# Editing a minibinder against an Acetobacter acetyltransferase

The surface covered by this binder centred on a helical stretch of valine, phenylalanine, proline and threonine side chains, bordered by loops bearing glutamates. It belonged to the [ribosomal protein bS18]-alanine N-acetyltransferase of Acetobacter, and the sequence used may represent a single domain.

Target sequence: MISFSDLMTSEKGSVFSPVFATLHATAFAETARWTEDAFTQLFATPGTEALLASVEEEPVGFILVRSVLDEAEILTLAVVPEWRRHGIARKLLQRLEQELDQKQVRKLFLEVSTTNTPAKKLYTSTGFITAGIRKRYYEDGSDAIVMAREITKA

The binder was a helical miniprotein of 64 residues.

Starting sequence: RLKIKMMFAGLHRVKPKLRRRVERDYVRAALSAKSDEDLERKLDEHHEKYGDEVSEDLKRIDAQ

All structures and binding outcomes here were computed, and none came from measurement. Each design was made from, and compared with, the best sequence so far, called the parent sequence. Edits always refer to the binder, and target residues are marked as such.

## Y26L

With Y26L, in helix 2, predicted binding was far weaker. The tyrosine had rested against target P18 and V19 and hydrogen-bonded to the backbone of target V15. With leucine, the binder could not be placed reliably on the target. The edit removed both ring and hydroxyl, so it could not show which mattered.

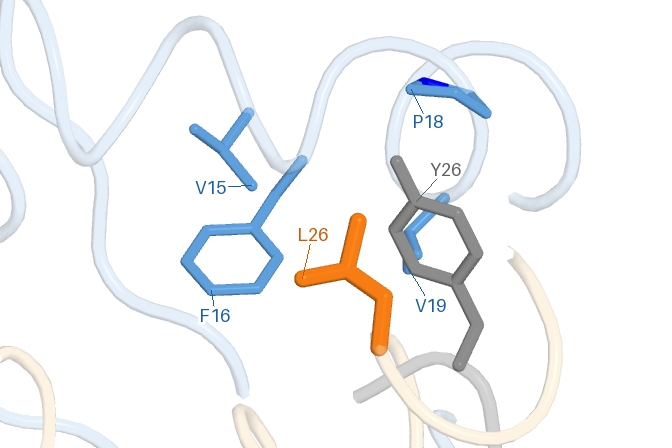
Y26L beside target V15, F16, P18 and V19, with the old side chain gray, the new one orange and target residues blue. Only one of the repeated predictions is pictured each time, with dashes for its possible hydrogen bonds; the text counts only contacts that most of the models share.

## R19N

R19N, also in helix 2, gave a much poorer predicted binder. Arginine had lain along target T22 and T26 and formed a salt bridge with target E82, whereas the variant had no dependable binding arrangement. Asparagine is short and neutral, so lost reach and lost charge were both possible causes.

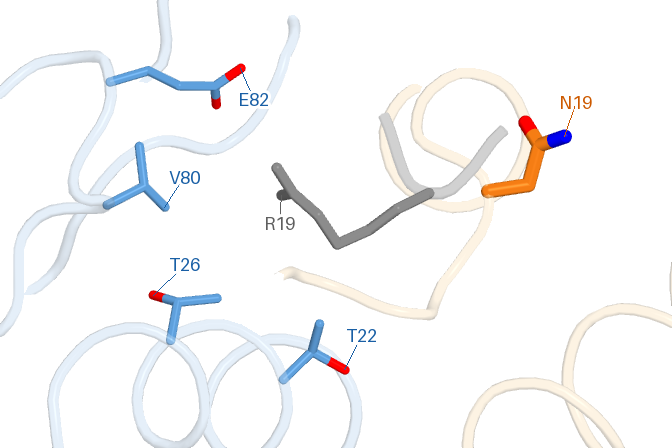
R19N with target T22, T26, V80 and E82.

## Y26M

Predicted affinity fell sharply with Y26M. The binder's position became uncertain, leaving no trustworthy counterpart to the tyrosine's contacts with target V15, P18 and V19. A flexible hydrophobic chain apparently could not stand in for tyrosine.

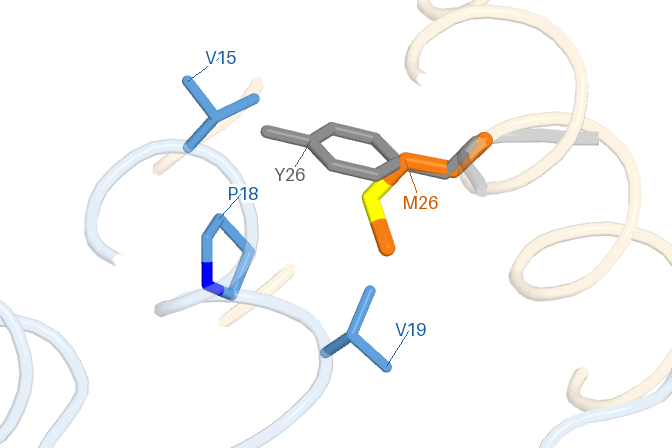
Y26M, overlaid on the parent sequence's pose, with target V15, P18 and V19.

## R41K

The R41K design was a far better predicted binder and became the parent sequence. Neither arginine nor lysine at this helix 3 position kept up any contact with the target. Elsewhere, binder F8 gained a contact with target V19, but the contacts did not readily explain so large a change.

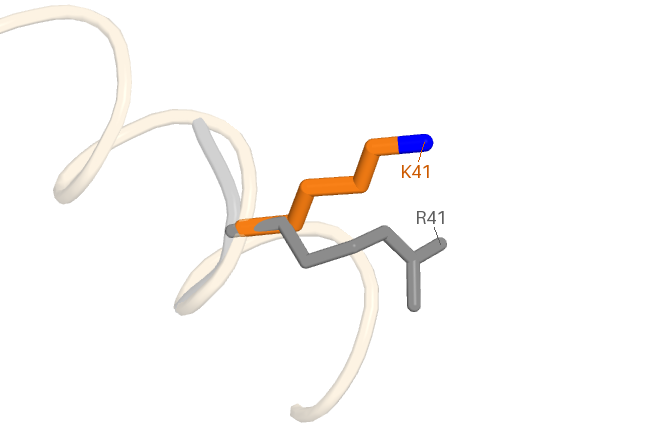
R41K, with no target residue near enough to draw.

## E23L

The modelled interface improved with E23L, which was carried forward alongside R41K. In helix 2, glutamate had touched target P59. Leucine kept that contact and added target V19 and T22, although binder F8 lost touch with target V19. This largely nonpolar patch probably suited leucine better than a carboxylate, which is costly to take out of water.

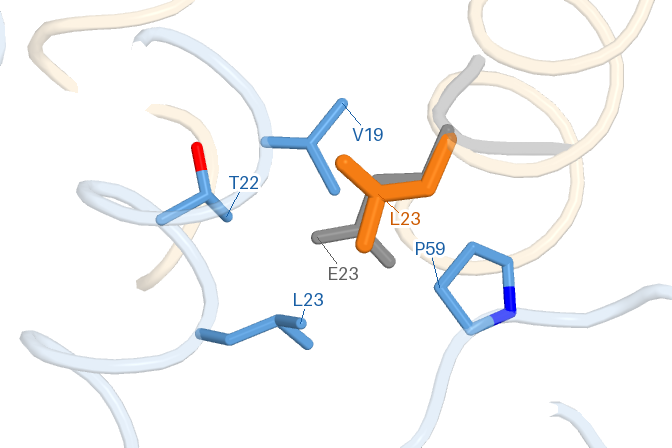
E23L among target V19, T22, L23 and P59.

## L31D

L31D left predicted binding about the same and was not kept. In helix 2, leucine's contact with target F16 gave way to a salt bridge between aspartate and target K12, while binder V27 lost target L52. The new charge pair may have offset the lost hydrophobic packing.

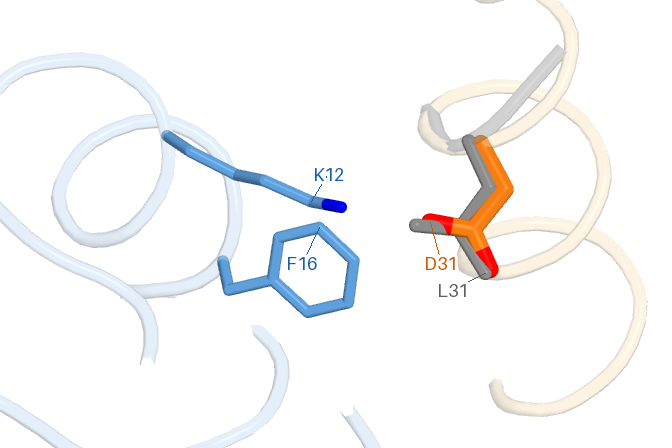
L31D with target K12 and F16.

## F8I

Predicted affinity fell with F8I, in helix 1. Both side chains touched target P18. Elsewhere, binder L23 gained a contact with target L23, and binder K5 lost one with target E36. Isoleucine branches close to the backbone and may have fitted less comfortably, though the contacts gave no clear cause.

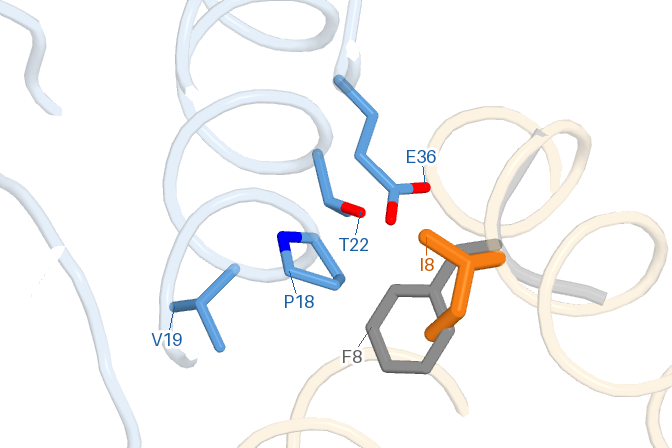
F8I with target P18, V19, T22 and E36.

## R19M

With R19M, predicted affinity held roughly steady, and the parent sequence kept its arginine. Methionine preserved the contacts with target T22 and T26 without the salt bridge to target E82. Set beside R19N, which was made on an earlier parent sequence, this suggested that a long chain covering the threonines mattered more than charge.

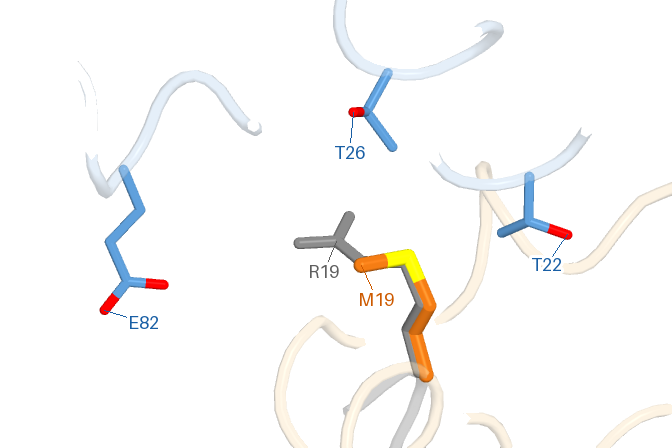
R19M with target T22, T26 and E82.

## Y26F

Y26F made little difference to the modelled interface and was not adopted. Phenylalanine stayed against target P18 and V19 but lacked the hydroxyl that had bonded to the backbone of target V15. That bond therefore looked dispensable, pointing to the missing aromatic ring as the likely problem with leucine and methionine.

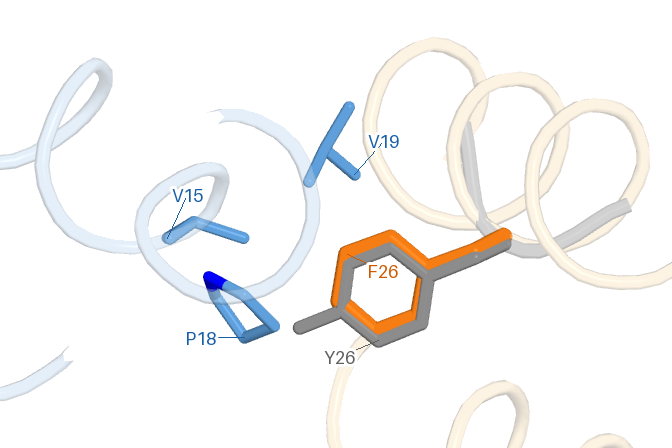
Y26F with target V15, P18 and V19.

## A30Y

The modelled interface deteriorated with A30Y, in helix 2. Alanine had touched target F16, and tyrosine also reached target V15. Binder R19, L23 and R24 gained interactions with target V80, L23 and E58, respectively, but binder V27 lost target V19 and L52, and binder K5 lost target E36. The bulky ring may have shifted the helix into a less favorable fit.

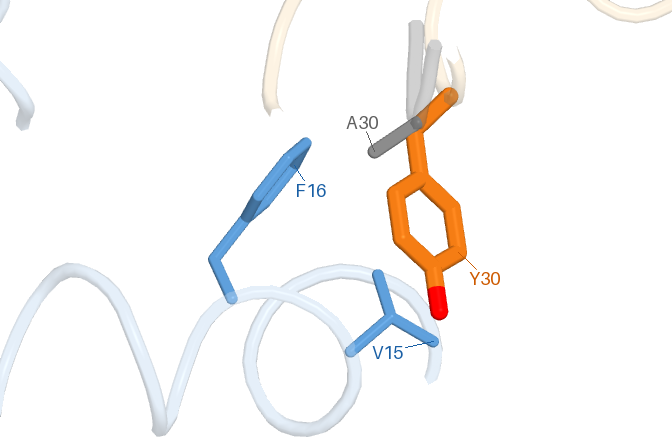
A30Y with target V15 and F16.

## L11F

L11F, in helix 1, produced a poorer predicted binder. Phenylalanine met target T22, as leucine had, and found no new partner. Binder V27 gained target P59, while binder K5 and R24 lost contact with target E36 and E58, respectively. Making room for the ring may have disturbed the edges of the interface.

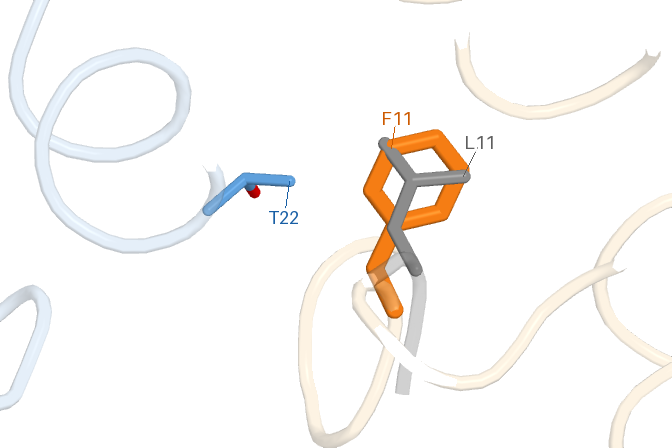
L11F beside target T22.

## Y26H

Predicted binding was much weaker with Y26H. Histidine retained the hydrogen bond to the backbone of target V15 and the contact with target V19, but lost target P18. Elsewhere, binder L23 gained target L23, and binder K5 lost target E36. This complemented Y26F: covering the proline with a six-membered aromatic ring seemed to count for more than the hydrogen bond.

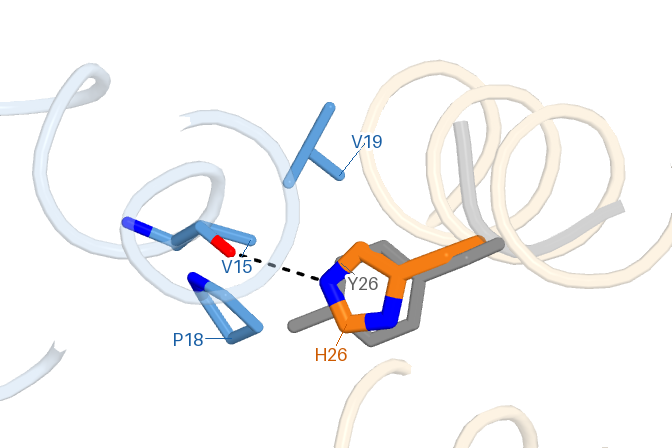
Y26H with target V15, P18 and V19.

## R1N and R20S

When R1N and R20S were made together, predicted affinity rose, and both entered the parent sequence. Binder position 1, in a loop, had no lasting target contact before or after. In helix 2, serine 20 still touched target E58 but gave up the arginine's salt bridge to it.

Binder P16, R19 and L23 gained contacts with target E82, V80 and L23, respectively, while binder K5 lost target E36. The smaller serine may have let helix 2 settle closer, but neither edit was tried alone, so neither could be given the credit.

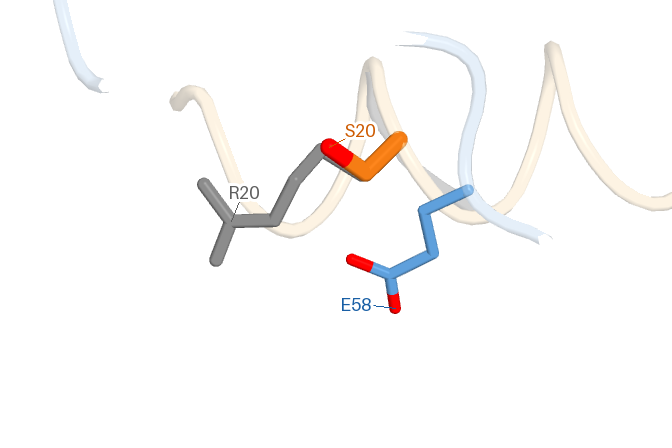
R20S beside target E58.

## L23H

L23H weakened predicted binding. Histidine touched the same target residues as leucine: V19, T22, L23 and P59. Binder S20 and R24 gained hydrogen bonds to target E58 and the backbone of target E56, respectively, and binder F8 reached target V19. However, binder R19 lost target V80, and binder V27 lost target V19 and L52. Like the original glutamate, polar histidine probably suited this patch less well than leucine.

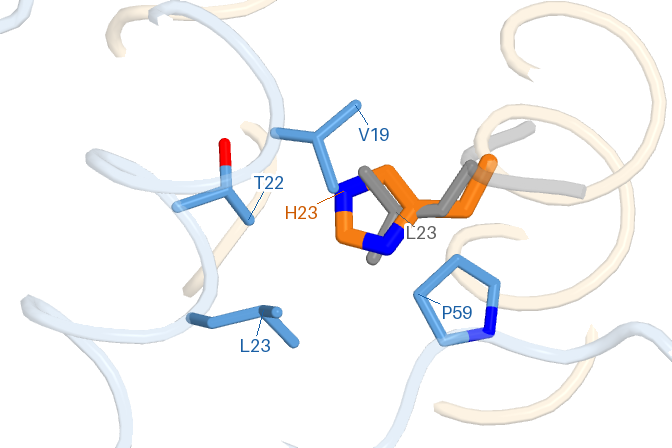
L23H among target V19, T22, L23 and P59.

## F8M

The F8M design was about as good a predicted binder as the parent sequence, which stayed unchanged. Methionine maintained the contact with target P18, and a backbone hydrogen bond linked it to target T22. A ring thus seemed unnecessary here, and the unbranched chain may have adapted more easily than isoleucine.

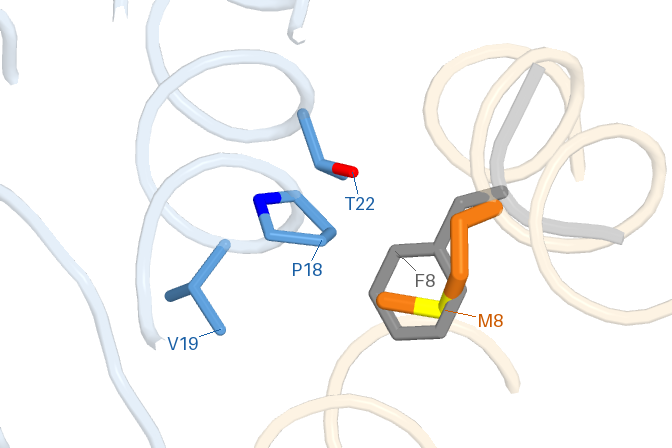
F8M with target P18, V19 and T22.

## A30V

Predicted binding was essentially unchanged by A30V, and the edit was dropped. Valine added target V15 to alanine's contact with target F16, while binder V27 lost target V19 and L52. Because A30Y had shared those losses, they alone could not explain its decline, and tyrosine's bulk remained a plausible cause.

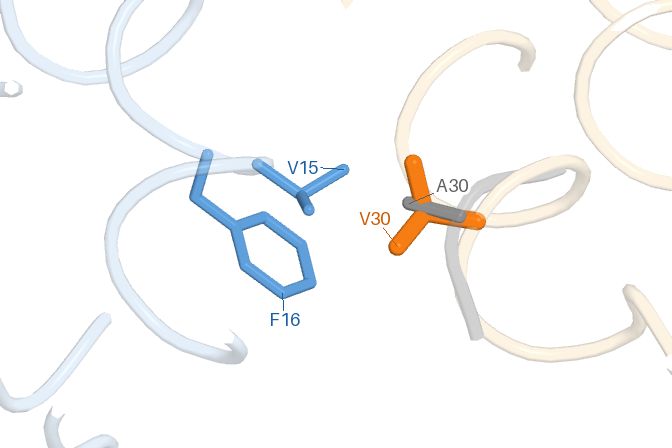
A30V with target V15 and F16.

## The resulting design and what the target wants

The best design carried R1N, R20S, E23L and R41K. It was a far better predicted binder than the starting sequence, and its interface was modelled with confidence.

Final sequence: NLKIKMMFAGLHRVKPKLRSRVLRDYVRAALSAKSDEDLEKKLDEHHEKYGDEVSEDLKRIDAQ

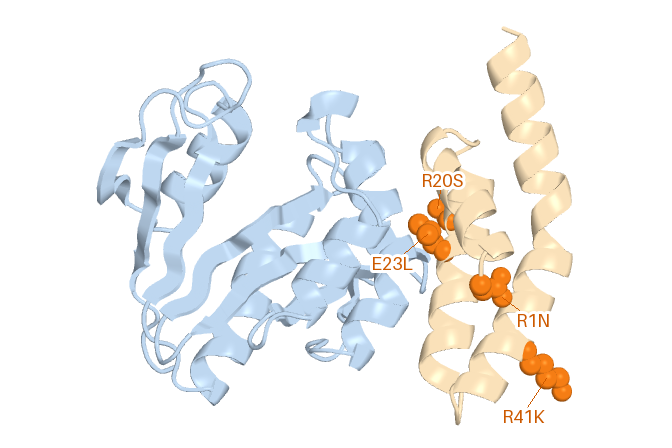
The whole final complex, with the target pale blue, the binder pale orange and side chains that differ from the start as orange spheres.

The predictions favored an interface carried mainly by binder helix 2. They called for tyrosine or phenylalanine at position 26, over target P18 and V19, and nonpolar leucine at 23, against target V19, T22, L23 and P59. Position 19 needed a long side chain, arginine or methionine, across target T22 and T26.

Around this core, binder V27 covered target F16, V19 and L52, and binder R28 paired with target E57, though neither was varied. The predictions favored a small residue at binder position 30, phenylalanine or methionine over isoleucine at 8, and leucine over phenylalanine at 11. They also favored lysine at 41, for unclear reasons, and the pairing of N1 with S20.

The choices to avoid, according to the models, were leucine, methionine or histidine at binder position 26, asparagine at 19, glutamate or histidine at 23, and a bulky ring at 30. Overall, well-fitted nonpolar packing appeared to matter more for predicted binding than any individual salt bridge or hydrogen bond that was tested.